Changing an antibody Fv against a yeast cyclin domain

The target was the cyclin N-terminal domain of the RNA polymerase II holoenzyme cyclin-like subunit from Saccharomyces cerevisiae.

Target sequence: DSKQNGIEQSITKNIPITHRDLHYDKDYNLRIYCYFLIMKLGRRLNIRQYALATAHIYLSRFLIKASVREINLYMLVTTCVYLACKVEECPQYIRTLVSEARTLWPEFIPPDPTKVTEFEFYLLEELESYLI

Starting Fv, with the heavy chain (HC) and light chain (LC) each numbered sequentially: VH: QVQLVQSGAEVKKPGASVKVSCKASGYDFTKYTIHWVRQAPGQGLEWMGRININFNLIKYAPRLQDRVTMTRDTSTSTVYMELSSLRSEDTAVYYCARSSSPRSYGMDVWGQGTTVTVSS VL: DVVMTQSPLSLPVTLGQPASISCKSSQSLPPSRGFSELNWFQQRPGQSPRRLIYKISNRASGVPDRFSGSGSGTDFTLKISRVEAEDVGVYYCMQSRLLRATFGQGTRLEIK

Predicted starting complex, target first:
């Protein structure tokens, strides 16, 4: 428990997330960090592991393909969890999802839940290009 | 009133670059996507790409992706399109156009157009 | 890429008569997340393009009801029930499926 908490603090301390060039396919620490973010939100919402695994796949596909120099990673995580839960037939109420994400990341998650559905539009378009 | 106002006409030589601006007013700039569309003389419309302002999500037309760069400046409500390594076939009117909603790729408001002429 | 093919490319019409413009896509345009991605634009001489129809059949704000759109799959149509002098210009269909937009070649509508 304390050893795992120490690892989390070390990873978080060494990654300046908001201004970072994202190289998901080459950056092992970014992959671990994204996994922790997904698990943090999933735990608060009691989301089943298979839905969280799906969310991580969506996040991975988006970050590999996107030419993005600056991204709100916490919005991306939140939106991937939202979509994954719908796809895995265990949907979350969007207001509940946003409320829990804001509790974890108040600086990065806007209170307006339509921001998640706006981001979802672009996430789906990117994911659909992989499915073709 | 929703408006997109573009920078003035440009004359360039082959091999140069051009950067066209598109200044938005009358709406919440950050909520919409801006498209760039060009039209060579006597020709049809060609989509060049889009940039979502809020999320900085960019997609380029494959034919142009090696030469086009789109950026935005939220402090001035301005989008920029830069096209490098210009050729004579890049002579065209360049338009910016706003999406119809945050979750739409429609183009309901268009700029006035910027004529770029590439000649030796 | 999805290729959009318009016909006819030139459309001379007598004032007050109907006009019809066809647009065919190289791939079926099924609804993505519950909507269709086919739009129609009008470009009057010397002006920027103007949206007429979105999502196959919905008229944009300020567009007269003499304009209508229809179609599905690969075949789409723009109709003008009664052509007026102000309708002169070039009409484009556009699809925006698969993260990229493509336009048809355009149809030049002229008054005979």
């Amino acid at each position: 428990d304390s050893k795992q908490n120490g690892i989390e603090q070390s990873i978080t301390k060494n990654i300046p997330i908001t201004h970072r060039d994202l190289h998901y396919d080459k950056d092992y620490n970014l992959r671990i960090y994204c996994y922790f973010l997904i698990m943090k939100l999933g735990r608060r919402l009691n989301i089943r592991q298979y839905a969280l695994a799906t969310a991580h796949i969506y996040l991975s596909r988006f970050l590999i393909k996107a030419s993005v120099r600056e991204i709100n990673l916490y919005m991306l995580v939140t939106t991937c969890v939202y979509l994954a839960c719908k796809v895995e037939e265990c949907p979350q109420y969007i207001r509940t999802l946003v409320s829990e994400a804001r509790t974890l990341w108040p600086e990065f998650i806007p209170p307006d839940p339509t921001k998640v559905t706006e981001f979802e539009f672009y996430l789906l378009e990117e994911l659909e290009s992989y499915l073709i | 009133q929703v408006q997109l106002v573009q920078s003035g006409a440009e004359v360039k030589k082959p091999g140069a670059s051009v950067k066209v601006s598109c200044k938005a007013s009358g709406y919440d700039f950050t909520k919409y996507t801006i498209h760039w569309v060009r039209q060579a003389p006597g020709q049809g419309l060609e989509w060049m790409g889009r940039i979502n302002i809020n999320f900085n999500l960019i997609k380029y037309a494959p034919r142009l992706q090696d030469r086009v760069t789109m950026t935005r400046d939220t402090s001035t409500s301005t989008v920029y399109m830069e096209l490098s390594s210009l050729r004579s076939e890049d002579t065209a009117v360049y338009y910016c156009a706003r999406s119809s909603s945050p979750r739409s790729y429609g183009m309901d408001v268009w700029g006035q157009g910027t004529t770029v002429t590439v000649s030796s | 890429d999805v290729v959009m093919t318009q016909s006819p490319l030139s459309l001379p019409v007598t004032l007050g008569q109907p006009a019809s413009i066809s647009c065919k896509s190289s791939q079926s345009l099924p609804p993505s997340r519950g909507f269709s991605e086919l739009n129609w634009f009008q470009q009057r001489p010397g002006q920027s393009p103007r949206r007429l129809i979105y999502k196959i059949s919905n008229r944009a704000s300020g567009v007269p009801d003499r304009f209508s759109g229809s179609g599905s799959g690969t075949d789409f149509t723009l109709k003008i029930s009664r052509v007026e002098a102000e309708d002169v210009g070039v009409y484009y269909c556009m699809q925006s499926r698969l993260l990229r937009a493509t336009f048809g070649q355009g149809t030049r509508l002229e008054i005979k």

All structures and binding effects described here were computed, and none was measured.

The first variant, HC K31->Q + HC N52->L + LC R97->E, had lower predicted affinity than the starting design, which served as the reference. HC N52 had rested against target Y122 and hydrogen-bonded to it, while HC K31 and LC R97 only grazed target K115 and E125, respectively. The new residues could not be placed reliably. Leucine cannot form that side-chain hydrogen bond, but any of the three changes could have been responsible.

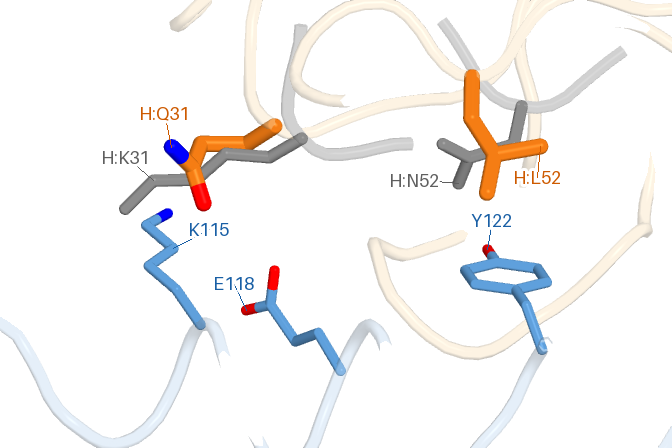
HC N52->L and HC K31->Q near target K115, E118 and Y122, with old side chains gray, new ones orange and target residues blue. The close-ups each come from a single predicted structure, whose polar contacts are dashed; the text follows the consensus of the predictions, so the two can differ.

HC P102->L + HC Y105->W + LC R33->H probably came out behind in the prediction. In the reference, HC P102 lay against target E118, HC Y105 against target F121 and E125, and LC R33 touched target L124 while forming a salt bridge with E128. The variant's pose was uncertain, so crowding by the larger HC residues was only a possible explanation.

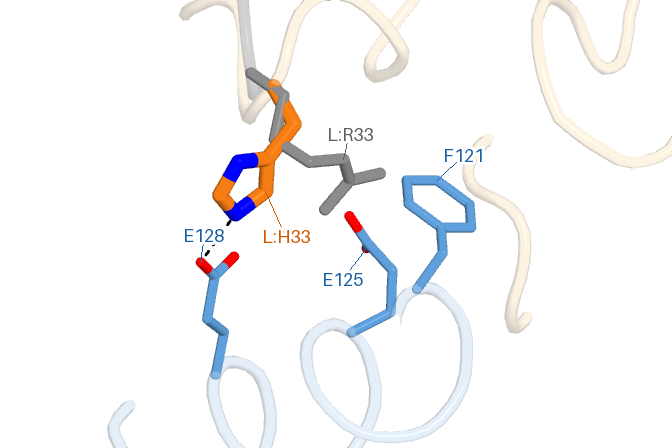
LC R33->H near target F121, E125 and E128, with the old binder overlaid on the new pose.

With HC T33->Y + HC R103->Y + HC Y105->W, predicted affinity fell. HC T33 had hydrogen-bonded to target Y122 and HC R103 to target T117, and both HC R103 and HC Y105 leaned on target F121. No dependable geometry emerged, but three bulky rings may have been too much for this stretch of helix.

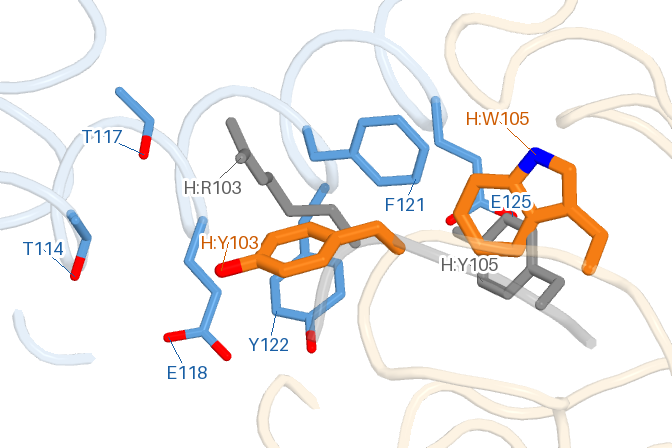
HC R103->Y and HC Y105->W beside target T117, E118, F121, Y122 and E125.

HC N56->M + LC L98->W was predicted to be harmful. HC N56 had brushed target V68 and E70, and LC L98 had sat against target I132. Larger hydrophobic side chains can bury more surface only if they fit, and the model left their placement unresolved.

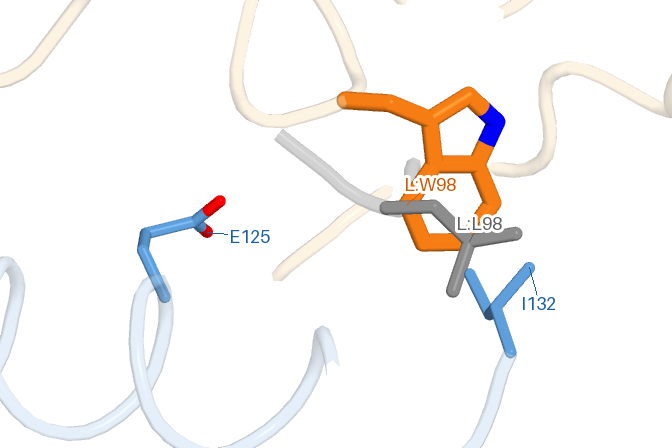
LC L98->W beside target E125 and I132.

HC R103->W, made alone, was inferior by the score. The arginine had stretched along target E118 and F121 and hydrogen-bonded to T117. Although the tryptophan's position was unclear, this result and the earlier tyrosine variant suggested that a broad, rigid ring suited the site less than a flexible chain.

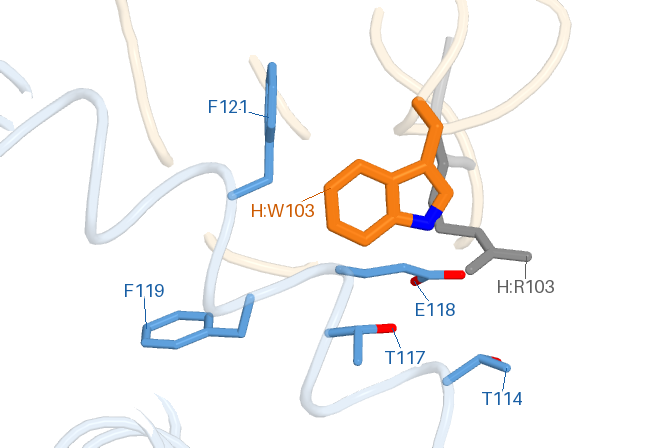
HC R103->W near target T117, E118 and F121, with the old binder overlaid on the new pose.

HC N56->Y + LC R33->H left predicted affinity about the same, and the starting design remained the reference. Neither new side chain had a trustworthy placement. Histidine is shorter than arginine and mostly neutral, so either the LC R33 salt bridge to target E128 mattered little or the tyrosine made up for it.

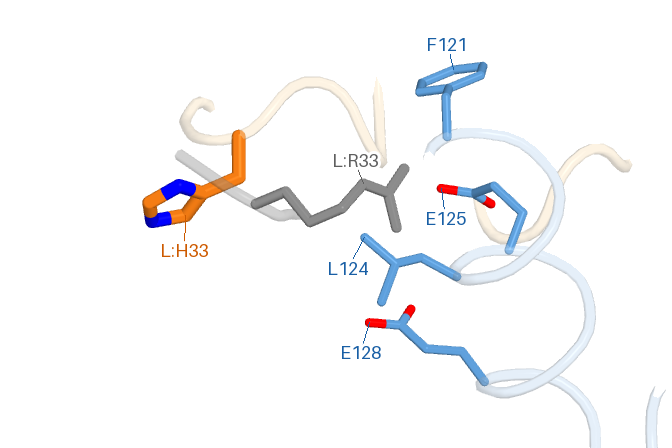
LC R33->H beside target F121, L124, E125 and E128.

The single change HC F55->I lowered predicted affinity. The phenylalanine had nestled against target E118, F119 and Y122. The model did not settle where isoleucine would lie, but a smaller, branched side chain plausibly could not cover this aromatic patch as a flat ring did.

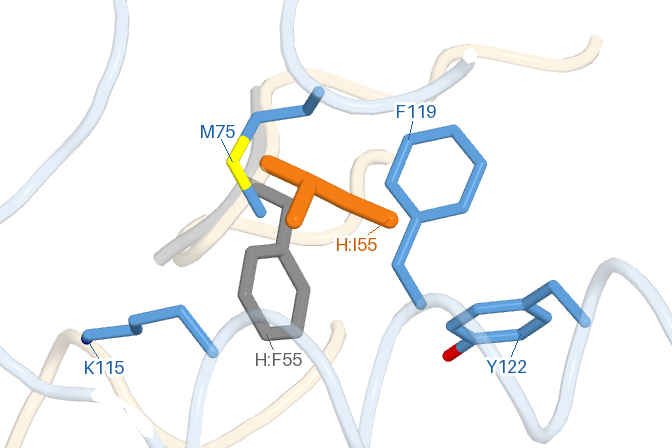
HC F55->I near target M75, F119 and Y122, with the old binder overlaid on the new pose.

HC N54->E came out ahead in the prediction and became the reference. Asparagine had scarcely reached target K115 and E118. The longer, negative glutamate lay against K115 and formed a salt bridge with it, apparently outweighing repulsion from E118. Elsewhere, HC N56 gained a hydrogen bond to the backbone of target E70 and HC Y60 met target S67, while the links from HC R103 to target T117 and from LC R33 to target E128 were lost.

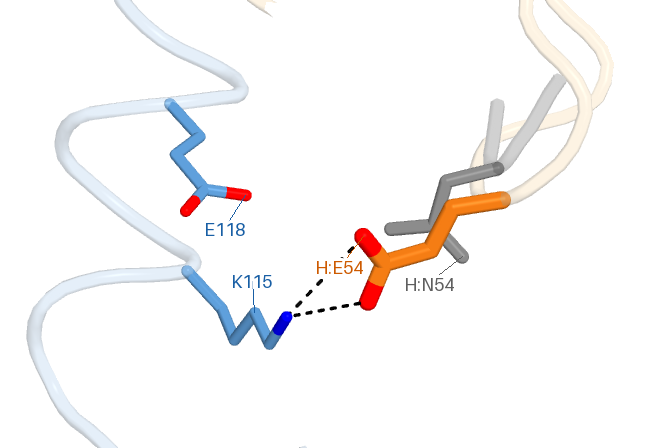
HC N54->E beside target K115 and E118.

On that background, HC F55->I + HC I58->N gave far lower predicted affinity. The ring covering target E118, F119 and Y122 was again removed, and no reliable pose resulted. HC I58 had only skimmed target S67, so its contacts did not explain the larger drop, though a polar residue there might have unsettled the loop.

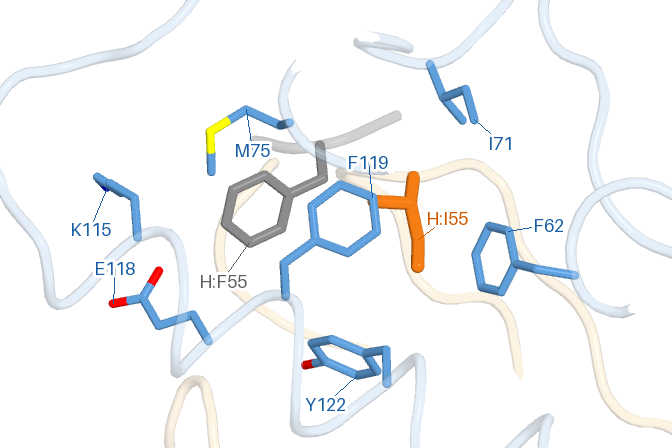
HC F55->I among target F62, I71, M75, E118, F119 and Y122.

HC E54->D + HC L57->F + LC L98->G was predicted to be harmless but no improvement, and was not kept. Aspartate preserved the salt bridge to target K115 without glutamate's close packing. Phenylalanine retained leucine's contacts with target F62, F119 and Y122 and added I71, while glycine gave up a faint contact with target E128. Small gains and losses may have cancelled.

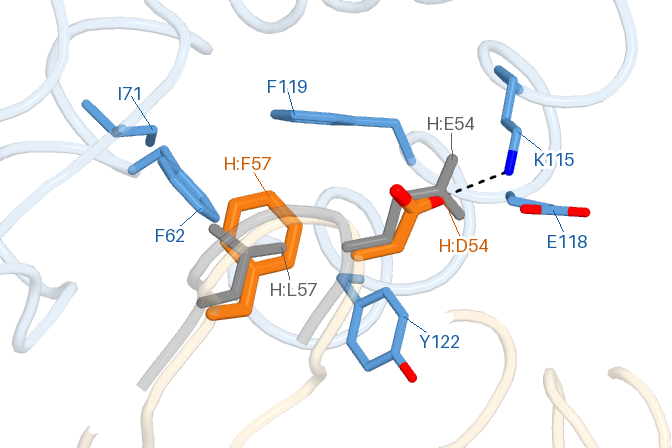
HC L57->F and HC E54->D near target F62, I71, K115, E118, F119 and Y122.

When LC L98->G was tried by itself, predicted affinity fell slightly. Leucine had made only glancing contact with target E125 and E128, and glycine formed a backbone hydrogen bond to E125. Despite further new contacts around target K65, packing was lost between HC E54 and target K115, HC Y60 and target S67, and LC R33 and target L124. The cost may therefore have come from a small shift of the whole interface.

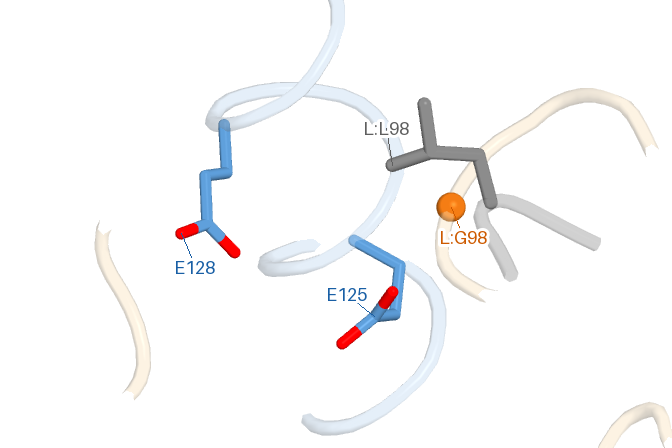
LC L98->G beside target E125 and E128.

LC P31->D + LC L99->G was superior by the score, and both changes joined HC E54 in the reference. LC position 31 had no stable target contact before or after. LC L99 had pressed on target Y122 and E125, whereas glycine hydrogen-bonded to E125 through its backbone. HC R50 also gained a salt bridge to target E125, and LC R33 recovered its bridge to target E128. Removing the leucine may have given E125 access to polar partners, although neither change was tested separately.

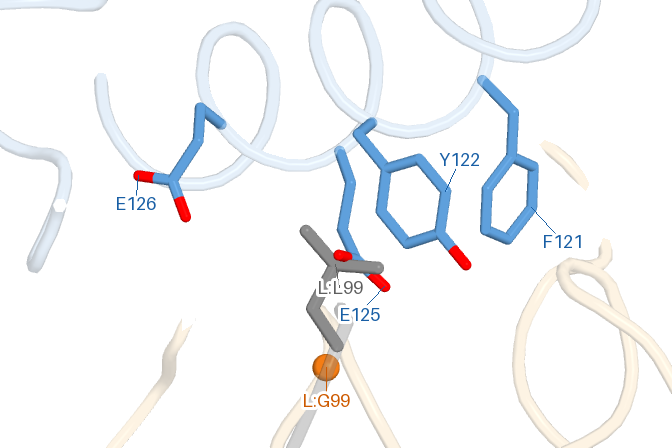
LC L99->G near target F121, Y122, E125 and E126.

HC E54->G + LC L98->G + LC R100->P came out about level in the prediction, leaving the reference unchanged. It removed the HC E54 salt bridge to target K115 and the packing of LC L98 on target E128, S129 and I132. LC position 100 made no lasting contact either way. New packing, including HC F55 on target K115 and HC P102 on target F121, may have compensated, but the contacts did not fully explain why such losses were tolerated.

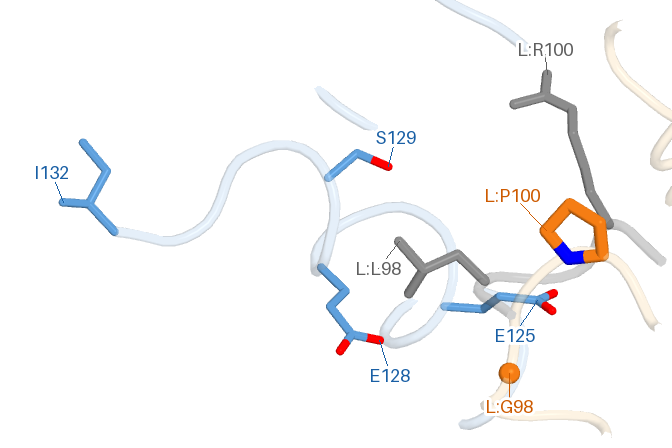
LC L98->G and LC R100->P near target E125, E128, S129 and I132.

With HC K31->R + HC N52->V + HC R103->L, predicted affinity rose greatly, and the variant became the reference. HC K31 had lacked a steady partner, whereas arginine formed a salt bridge with target E118 despite the nearby positive K115. Valine stayed against target Y122 without asparagine's hydrogen bond. HC R103 had by then rested only on target F121, and leucine spread across E118, F121 and Y122. LC R33 also moved its salt bridge from target E128 to E125. Compact aliphatic side chains plausibly suited the aromatic surface, but no single change could be credited.

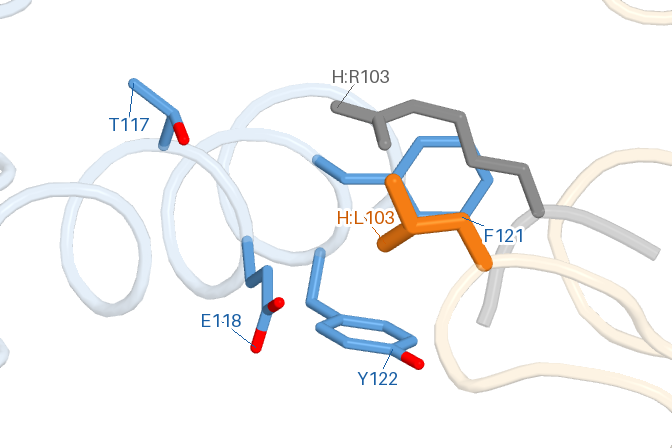
HC R103->L beside target T117, E118, F121 and Y122.

That variant was the best overall, with far higher predicted affinity than the start. It carried HC K31->R + HC N52->V + HC N54->E + HC R103->L + LC P31->D + LC L99->G.

Final sequence: VH: QVQLVQSGAEVKKPGASVKVSCKASGYDFTRYTIHWVRQAPGQGLEWMGRIVIEFNLIKYAPRLQDRVTMTRDTSTSTVYMELSSLRSEDTAVYYCARSSSPLSYGMDVWGQGTTVTVSS VL: DVVMTQSPLSLPVTLGQPASISCKSSQSLPDSRGFSELNWFQQRPGQSPRRLIYKISNRASGVPDRFSGSGSGTDFTLKISRVEAEDVGVYYCMQSRLGRATFGQGTRLEIK

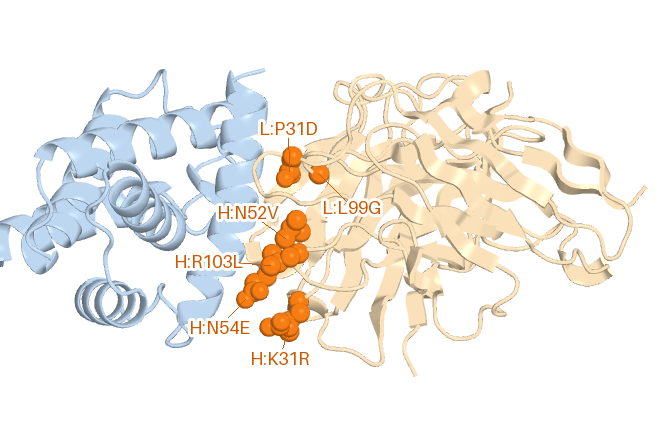
The whole final complex, with the target pale blue, the binder pale orange and side chains that differ from the start as orange spheres.

The predictions favored a closely fitted hydrophobic cover over target F119, F121 and Y122. It came from rings at HC 55, HC 105 and LC 35, with valine at HC 52 and leucines at HC 57 and HC 103. Single changes gave the clearest evidence that shape mattered: phenylalanine was preferred to isoleucine at HC 55, yet tryptophan was disfavored at HC 103.

Around that core, the predictions favored complementary charges. HC R31, HC R50, HC K59, LC R33 and LC R97 met the target's acidic E118, E125, E126 and E128, and glycine at LC 99 offered its backbone to target E125. An acidic residue at HC 54 suited target K115, although one combination did about as well without it.

The changes to avoid, by these predictions, were removing the HC F55 ring, putting a large aromatic at HC 103 and, more mildly, trimming LC L98 to glycine alone. Tryptophan at HC 105 or LC 98 and leucine at HC 52 also deserved caution, though each appeared only alongside other changes.